# Designing a minibinder against an M35 metallo-endopeptidase

The site on this M35 family metallo-endopeptidase from Burkholderiaceae posed a mixed chemical problem: hydrophobic side chains lay among charged groups and polar loops. An 80-residue minibinder had to cover the former while satisfying the latter. All structures and outcomes here were computed, not measured.

Target sequence: MSNVEFKRLVMRLRDTAVLLIRERISDVSRWDSATRIRAKTWFGRADDALREKLAIGLPKLQSSMEQLRAEKIIRWDQQTNQGLTCAIVVDAGTTDAAVCKPDSHKRFIAIYPHFCTLPDVYVSGNCKLKAVIHECTHYVDTFNSVDTIYGFGDALARWGQSAPDLAWCNADSIACFIAHFDNIEDFQKKGIW

Starting binder: MSNDIDFSKEEIQEISIRIIKDIQGDILERVKSSMSPEEVRKEIEDLREMAELQEEHQEYMAELIFELVDELKEEFPDYL

Backbone model:
Amino acid sequence: MSNVEFKRLVMRLRDTAVLLIRERISDVSRWDSATRIRAKTWFGRADDALREKLAIGLPKLQSSMEQLRAEKIIRWDQQTNQGLTCAIVVDAGTTDAAVCKPDSHKRFIAIYPHFCTLPDVYVSGNCKLKAVIHECTHYVDTFNSVDTIYGFGDALARWGQSAPDLAWCNADSIACFIAHFDNIEDFQKKGIW
Amino acid sequence: MSNDIDFSKEEIQEISIRIIKDIQGDILERVKSSMSPEEVRKEIEDLREMAELQEEHQEYMAELIFELVDELKEEFPDYL
Repeated sequence: MSNVEFKRLVMRLRDTAVLLIRERISDVSRWDSATRIRAKTWFGRADDALREKLAIGLPKLQSSMEQLRAEKIIRWDQQTNQGLTCAIVVDAGTTDAAVCKPDSHKRFIAIYPHFCTLPDVYVSGNCKLKAVIHECTHYVDTFNSVDTIYGFGDALARWGQSAPDLAWCNADSIACFIAHFDNIEDFQKKGIW
Repeated sequence: MSNDIDFSKEEIQEISIRIIKDIQGDILERVKSSMSPEEVRKEIEDLREMAELQEEHQEYMAELIFELVDELKEEFPDYL
């Protein structure tokens, strides 16, 4: 895949993520029973504090992803002249992507070779879409999230239900709240991919 | 800046042990009351897959979840 094709793919994933985030912003504004169930599923809580955190963080996450530009998408082998505070690890094994928290306002995202092994979209498991969302939640002005645990689907949801004090800061829990779907038909009906 | 709840690495490890024990207790209770053998196998396999996701970056969490998987297999040997 050429750099141009790769950057186009990531920008398409970014656009899909923005649509999903807009939907979750609307959900959080309504705070209906379906949204409270989704919040309890991934975060183990549906209290006013969580609603407030999502209401603040989701618009900031949307804005951060709208600010991504093709030139800010760095393949790990092309990082050398970006002027970032953080160093990109040359051989990360299973790392999909990374951001540099100290330089959050610059909106750079580094993409590793393992990312290319992921499906573009996978509603219940790991995928390129969730990986991009996950990384942008780390920006200090969005969610300033951490990587307490990696996971997807029922296992991550169960962890979140037992760990409400940790889950609302956990990058994969936020990514699943935004982008998890139980089946591909619901995803396709939205016209998102 | 806007994150006013920070846990040290040691605090997260301590809390994680409690969380894993809570997950174990919930699974054991559900097995007794409502889970099929097929649902138990899926739960164990999903936990094992999640443990593998931690291995390179969160070794302590991988160990905790693998231990949980082993304990569940010991408790429910007929489920594989």

The starting binder lay across target residues 154–166, a largely helical stretch, and against the loops around target Tyr150 and Thr94. Each step changed binder residues in the baseline, the best design so far.

## 1. Positions 2 and 53

With lysine in place of Ser2 and phenylalanine in place of Leu53, predicted binding fell sharply. Ser2 had no steady contact, whereas Leu53, in the second helix, rested against target Tyr150 and Phe152. No reliable complex emerged, perhaps because a ring fitted poorly there. The starting design remained the baseline.

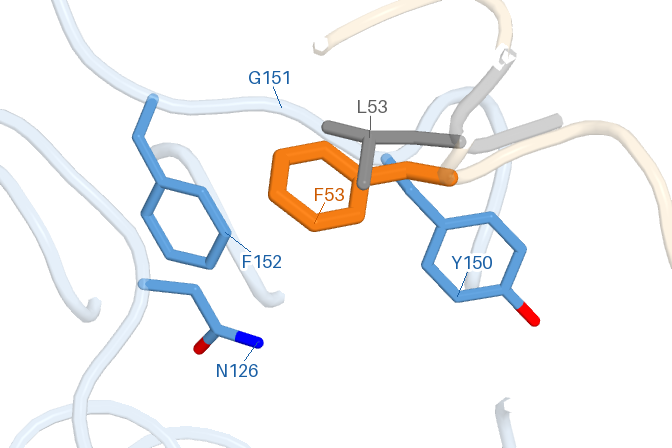
Phenylalanine in place of Leu53 near target Tyr150 and Phe152, with the old side chain gray, the new one orange and the target blue. These views use one predicted model apiece and draw its polar contacts as dashes; the description keeps to bonds found in a majority of the models.

## 2. Positions 3, 7, 15 and 43

Glycine in place of Asn3, isoleucine in place of Phe7, and valine in place of both Ile15 and Glu43 greatly reduced modelled engagement. Phe7 had covered target Leu166, and Glu43 had formed a salt bridge with target Arg158, which valine cannot do. The variant's placement was too uncertain to apportion blame.

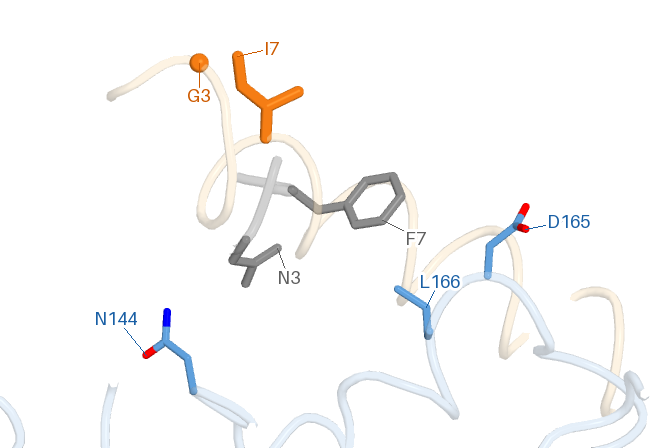
Glycine in place of Asn3 and isoleucine in place of Phe7, overlaid on the baseline pose near target Asn144 and Leu166.

## 3. Positions 19 and 56

Phenylalanine in place of Ile19 and histidine in place of Glu56 made the design bind worse in the prediction. Ile19, in the first helix, had touched target Ser162 and Ala163. The larger ring lay against target Arg158 and Trp159 instead, and binder Ile23 lost that tryptophan, suggesting competition for space. His56 lacked the glutamate's hydrogen bonds to target Thr94.

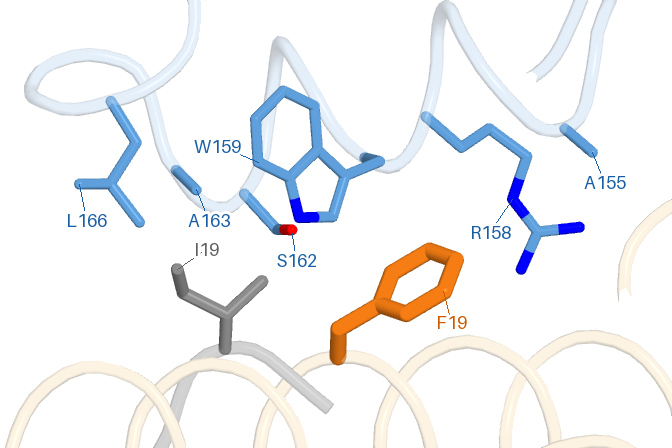
Phenylalanine in place of Ile19, with target Arg158, Trp159 and Ser162.

## 4. Positions 1, 43, 53 and 58

Predicted binding dropped steeply with asparagine in place of Met1, aspartate in place of Glu43, tryptophan in place of Leu53 and methionine in place of Gln58. No credible pose was found. Tryptophan may have crowded the target's aromatic pair, and methionine could not reproduce Gln58's hydrogen bond to the backbone of target Asp147.

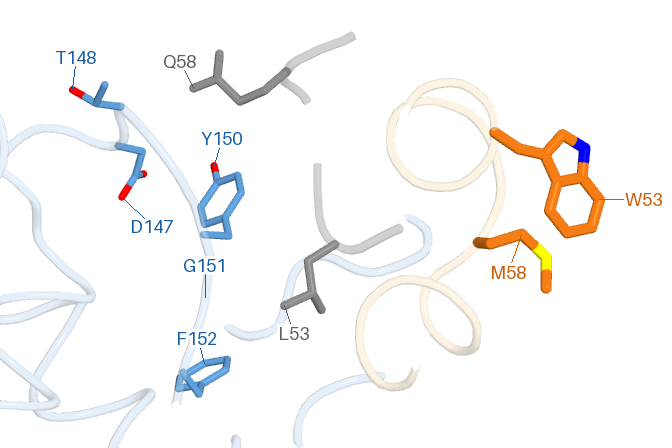
Tryptophan in place of Leu53 and methionine in place of Gln58, overlaid on the baseline pose near target Asp147, Tyr150 and Phe152.

## 5. Positions 3, 43, 56 and 61

Lysine in place of Asn3, aspartate in place of both Glu43 and Glu56, and arginine in place of Met61 lowered computed engagement. The shorter acids still paired with target Arg158 and Thr94, though Asp56 missed the latter's backbone. Position 61 traded packing on target Ile149 for hydrogen bonds to the backbone of target Asp147 and Thr148. The binder shifted, and its Phe7 and Ile19 left their partners, losses the new bonds apparently did not repay.

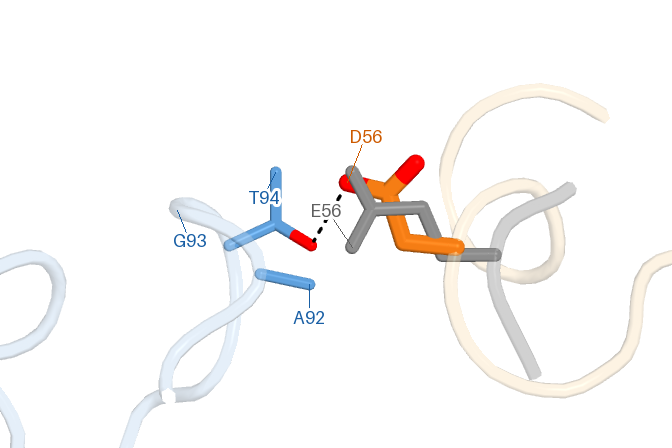
Aspartate in place of Glu56 beside target Gly93 and Thr94.

## 6. Positions 12, 46, 53 and 56

With arginine in place of Ile12, asparagine in place of Asp46, tryptophan in place of Leu53 and alanine in place of Glu56, the design was expected to bind far worse. Asparagine removed a negative charge that had sat near target Asp154, but alanine gave up the polar group that held target Thr94. The complex could not be modelled confidently, leaving the cause open.

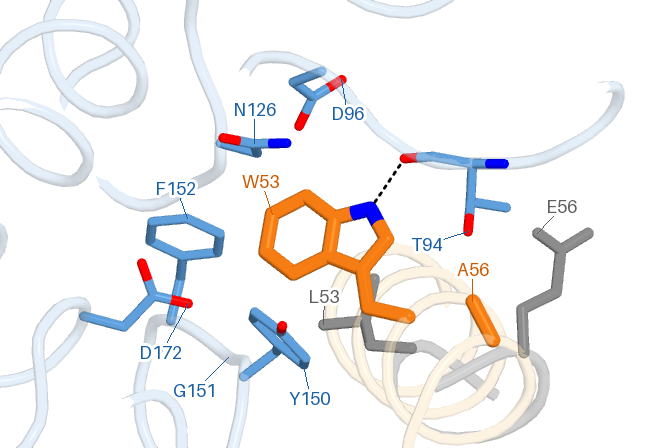
Tryptophan in place of Leu53 and alanine in place of Glu56, near target Thr94, Tyr150 and Phe152.

## 7. Positions 15, 42, 46 and 58

Predicted binding went far down with phenylalanine in place of Ile15, arginine in place of Lys42, isoleucine in place of Asp46 and asparagine in place of Gln58. Ile15 and Lys42 had only grazed the target. Asparagine may have been too short to reach target Asp147, but no dependable pose was available to check.

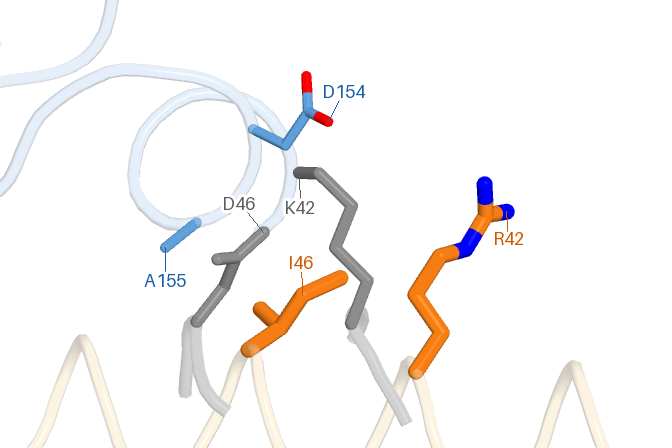
Isoleucine in place of Asp46 and arginine in place of Lys42, near target Asp154 and Ala155.

## 8. Positions 3, 19, 23 and 57

Histidine in place of Asn3, proline in place of Ile19, methionine in place of Ile23 and arginine in place of His57 sharply reduced modelled engagement. His57 had hydrogen-bonded to target Thr95, and both isoleucines had faced the target's helical stretch. The variant found no convincing position, possibly because proline, lacking a backbone NH, disrupted the first helix.

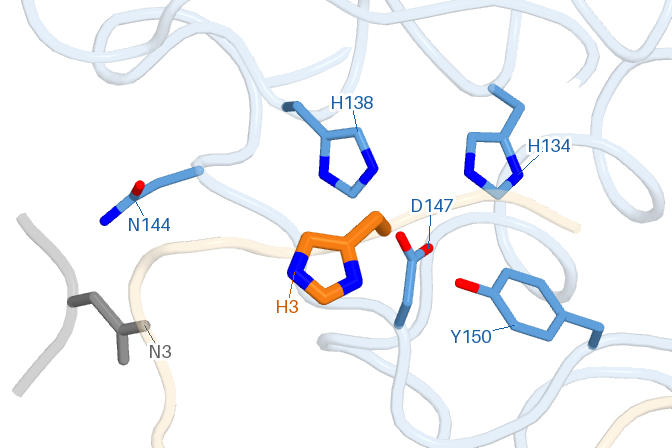
Histidine in place of Asn3, overlaid on the baseline pose near target Asn144, Asp147 and Tyr150.

## 9. Positions 19 and 54

Valine in place of both Ile19 and Gln54 made the design a much weaker predicted binder, with no trustworthy pose. Gln54 had leaned on target Tyr150 and hydrogen-bonded to its backbone. Valine offered no equivalent polar group, although the shortening at position 19 could also have mattered.

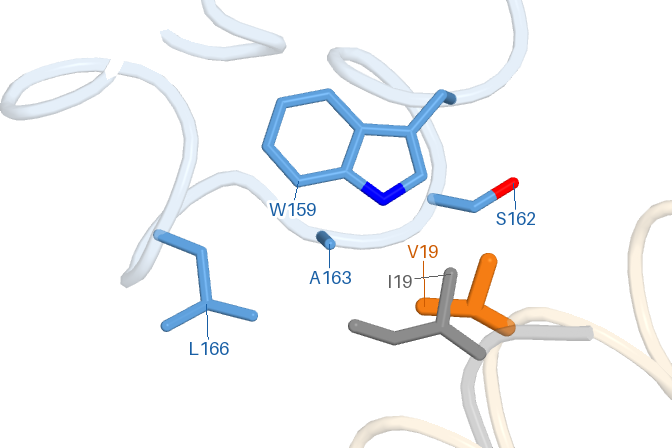
Valine in place of Ile19, near target Trp159, Ser162 and Ala163.

## 10. Positions 19 and 26

Predicted binding fell heavily with glutamine in place of Ile19 and glutamate in place of Asp26. Asp26 had formed a salt bridge with target Arg158, and glutamate kept the charge while lengthening its reach. Either that geometry or a long polar chain at position 19 may have fitted badly; the unresolved pose could not distinguish them.

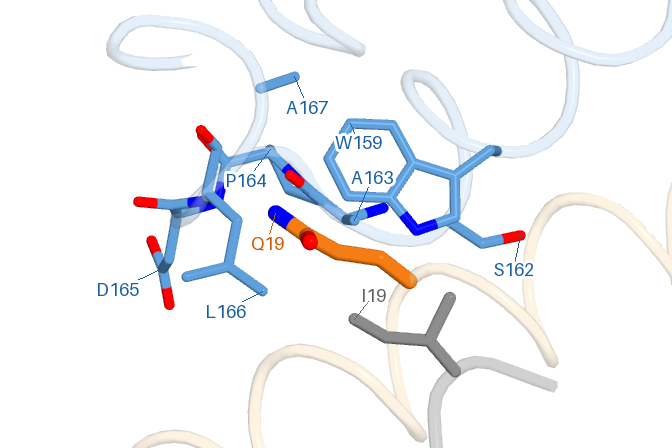
Glutamine in place of Ile19, overlaid on the baseline pose near target Ser162, Ala163 and Leu166.

## 11. Positions 1 and 23

Isoleucine in place of Met1 and valine in place of Ile23 greatly reduced computed engagement. Position 1 lost a marginal contact, and the shorter Val23 only brushed target Trp159. The binder moved, and its Phe7 came off target Leu166. Ile23 had plausibly helped seat the first helix.

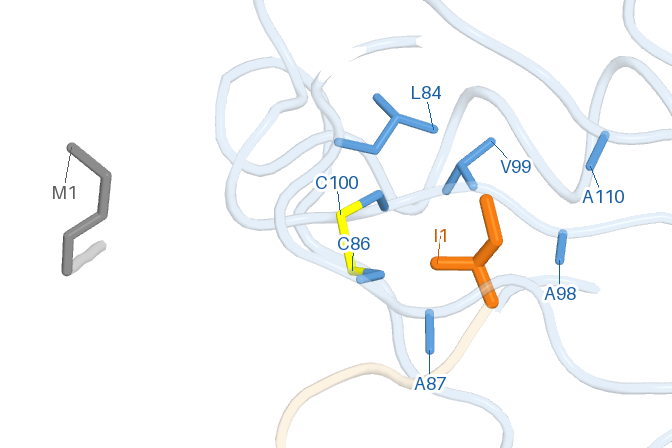
Isoleucine in place of Met1, with the old binder overlaid on the new pose, near target Leu84, Cys86 and Val99.

## 12. Positions 4 and 54

Proline in place of Asp4 and asparagine in place of Gln54 made the design bind better in the prediction. Asp4 had no steady partner, and Pro4 lightly touched target Val146. Asn54 kept both the packing and the backbone hydrogen bond at target Tyr150, while binder Met50 gained target Leu156. A shorter amide may have allowed closer seating, or proline may have stiffened the N-terminal loop. Both changes entered the baseline.

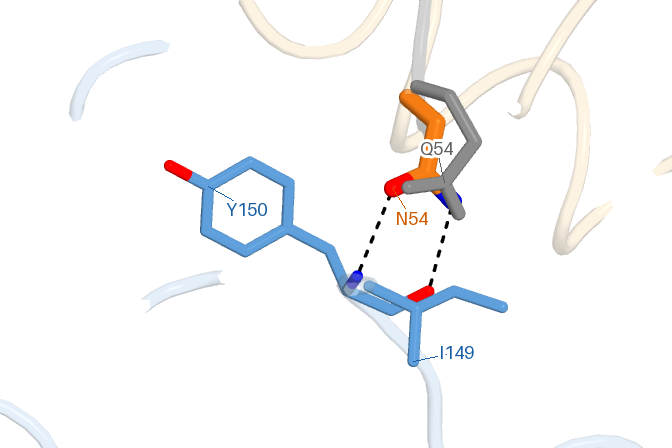
Asparagine in place of Gln54 beside target Ile149 and Tyr150.

## 13. Positions 19, 30, 54 and 65

Predicted binding dropped far below the new baseline with valine in place of Ile19, phenylalanine in place of Arg30, leucine in place of Asn54 and glutamate in place of Ile65. Phenylalanine removed a positive charge near target Arg158, but leucine could not hydrogen-bond to target Tyr150. As in step 9, valine at 19 with a nonpolar residue at 54 left the pose undetermined.

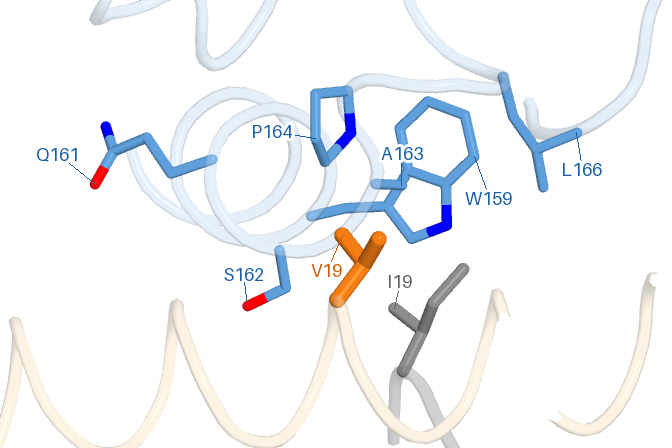
Valine in place of Ile19, overlaid on the baseline pose near target Trp159, Ser162 and Ala163.

## 14. Positions 2, 19, 57 and 58

Lysine in place of both Ser2 and Gln58, threonine in place of Ile19 and arginine in place of His57 improved modelled engagement. Thr19 and Arg57 kept their predecessors' partners. Lys58 retained the backbone hydrogen bond to target Asp147 and added packing against it, plausibly suiting that acidic residue. Lys2 only skimmed target Asp165 and Trp168, but binder Met1 settled against target Arg45, Leu50 and Lys53.

No single change could be credited, and all four were carried forward. Lys2 and Arg57 had appeared in steps 1 and 8, suggesting that their companions caused those losses.

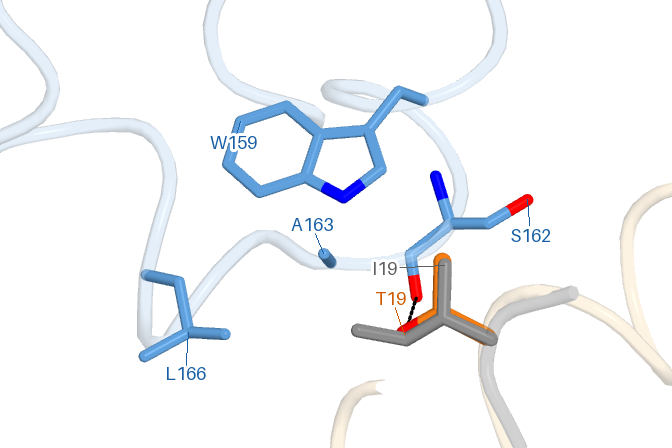
Threonine in place of Ile19 beside target Ser162 and Ala163.

## 15. Positions 50 and 61

Leucine in place of Met50 and asparagine in place of Met61 made the design a weaker predicted binder. Leu50 kept target Ile149 and Ala155 but lost Gly151 and Leu156, perhaps lacking methionine's flexible reach. Asn61 still touched target Ile149 and added a hydrogen bond to the backbone of target Thr148, while binder Arg57 and Lys58 lost their bonds to target Thr95 and Asp147.

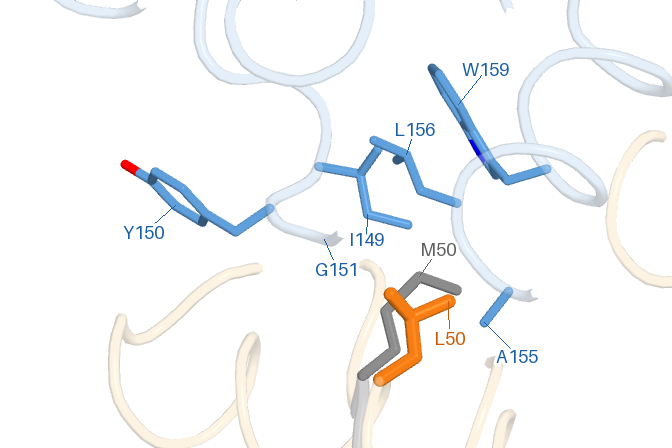
Leucine in place of Met50, with target Ile149, Gly151, Ala155 and Leu156.

## 16. Positions 2, 5, 7 and 23

Predicted binding fell sharply with isoleucine in place of Lys2, methionine in place of Ile5, leucine in place of Phe7 and asparagine in place of Ile23. Ile2 engaged target Asp165 and Trp168 more closely, and Met5 kept target Val146. However, Leu7 lost target Leu166, and polar Asn23 left target Arg158 and Trp159. That lost packing probably outweighed the gains.

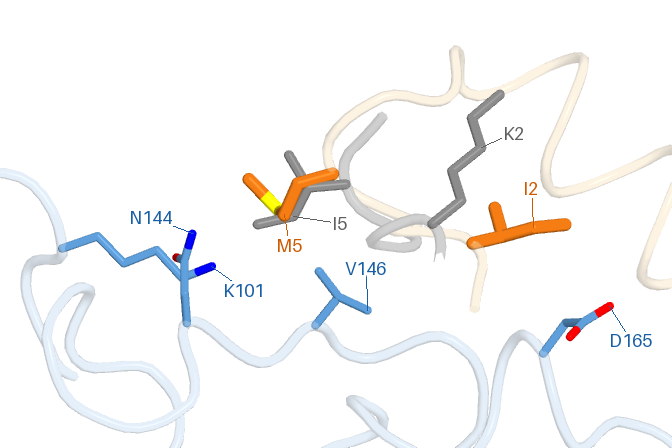
Methionine in place of Ile5 and isoleucine in place of Lys2, near target Val146 and Asp165.

## 17. Positions 15, 46, 53 and 56

Threonine in place of Ile15, serine in place of Asp46, isoleucine in place of Leu53 and tyrosine in place of Glu56 greatly reduced computed engagement. Thr15 and Ile53 kept their partners, and Ser46 hydrogen-bonded to the backbone of target Ala155. But Tyr56 and binder Arg57 no longer hydrogen-bonded to target Thr94 and Thr95, a plausible cause. Binder Lys42 also lost its salt bridge to target Asp154.

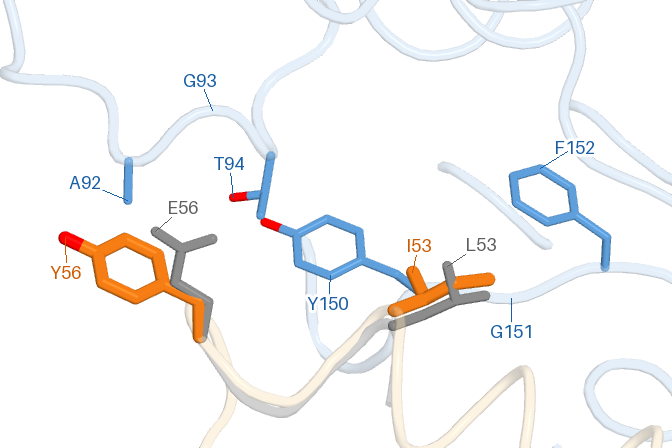
Isoleucine in place of Leu53 and tyrosine in place of Glu56, near target Thr94, Tyr150 and Phe152.

## 18. Positions 53 and 56

With phenylalanine in place of Leu53 and lysine in place of Glu56, the design was expected to bind far worse. Phe53 still met target Tyr150 and Phe152, so a ring could be accommodated, but Lys56 lost the hydrogen bonds to target Thr94. Binder Arg57 moved from target Thr95 to Thr94 and Asp96, and binder Lys58 lost its bond to target Asp147. The charge reversal may have reorganized this polar network.

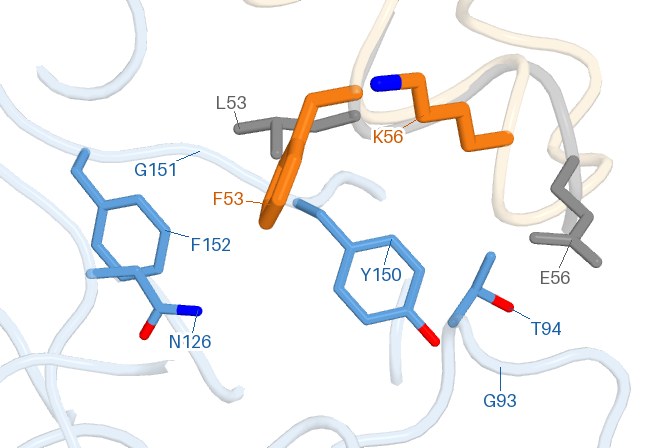
Phenylalanine in place of Leu53 and lysine in place of Glu56, near target Thr94, Tyr150 and Phe152.

## What the predictions favored

The best design came from step 14 and had a confidently predicted interface. It differed from the start by Lys2, Pro4, Thr19, Asn54, Arg57 and Lys58.

Final binder: MKNPIDFSKEEIQEISIRTIKDIQGDILERVKSSMSPEEVRKEIEDLREMAELNEERKEYMAELIFELVDELKEEFPDYL

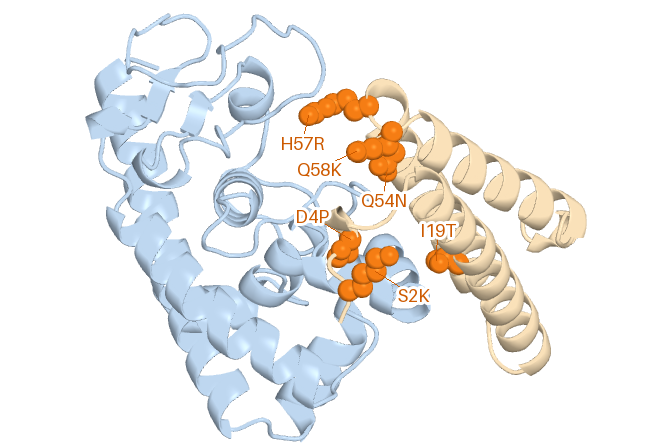
The final complex, target pale blue and binder pale orange, with side chains that differ from the start as orange spheres.

Because changes always came in groups, these preferences were inferences. The predictions favored nonpolar packing from binder Met50 and Met61 on target Ile149, Leu53 on target Tyr150 and Phe152, Ile23 on target Trp159, and Phe7 and Ile15 on target Leu166. Binder Met1 and Pro4 extended the interface to target Trp168.

On the polar side, they favored a short amide at binder position 54 for the backbone of target Tyr150, Glu56 and Arg57 for target Thr94 and Thr95, and Lys58 for target Asp147. Binder Asp26 and Glu43 paired with target Arg158, and binder Lys42 with target Asp154. Threonine suited position 19, although the similarly sized valine appeared only in poorer designs.

The predictions argued against replacing Glu56, Leu53 or Ile23, shrinking Phe7, or making position 54 nonpolar. Removing the like charges at binder Arg30 or Asp46 never rescued a variant, and new hydrogen bonds did not appear to repay the loss of established contacts.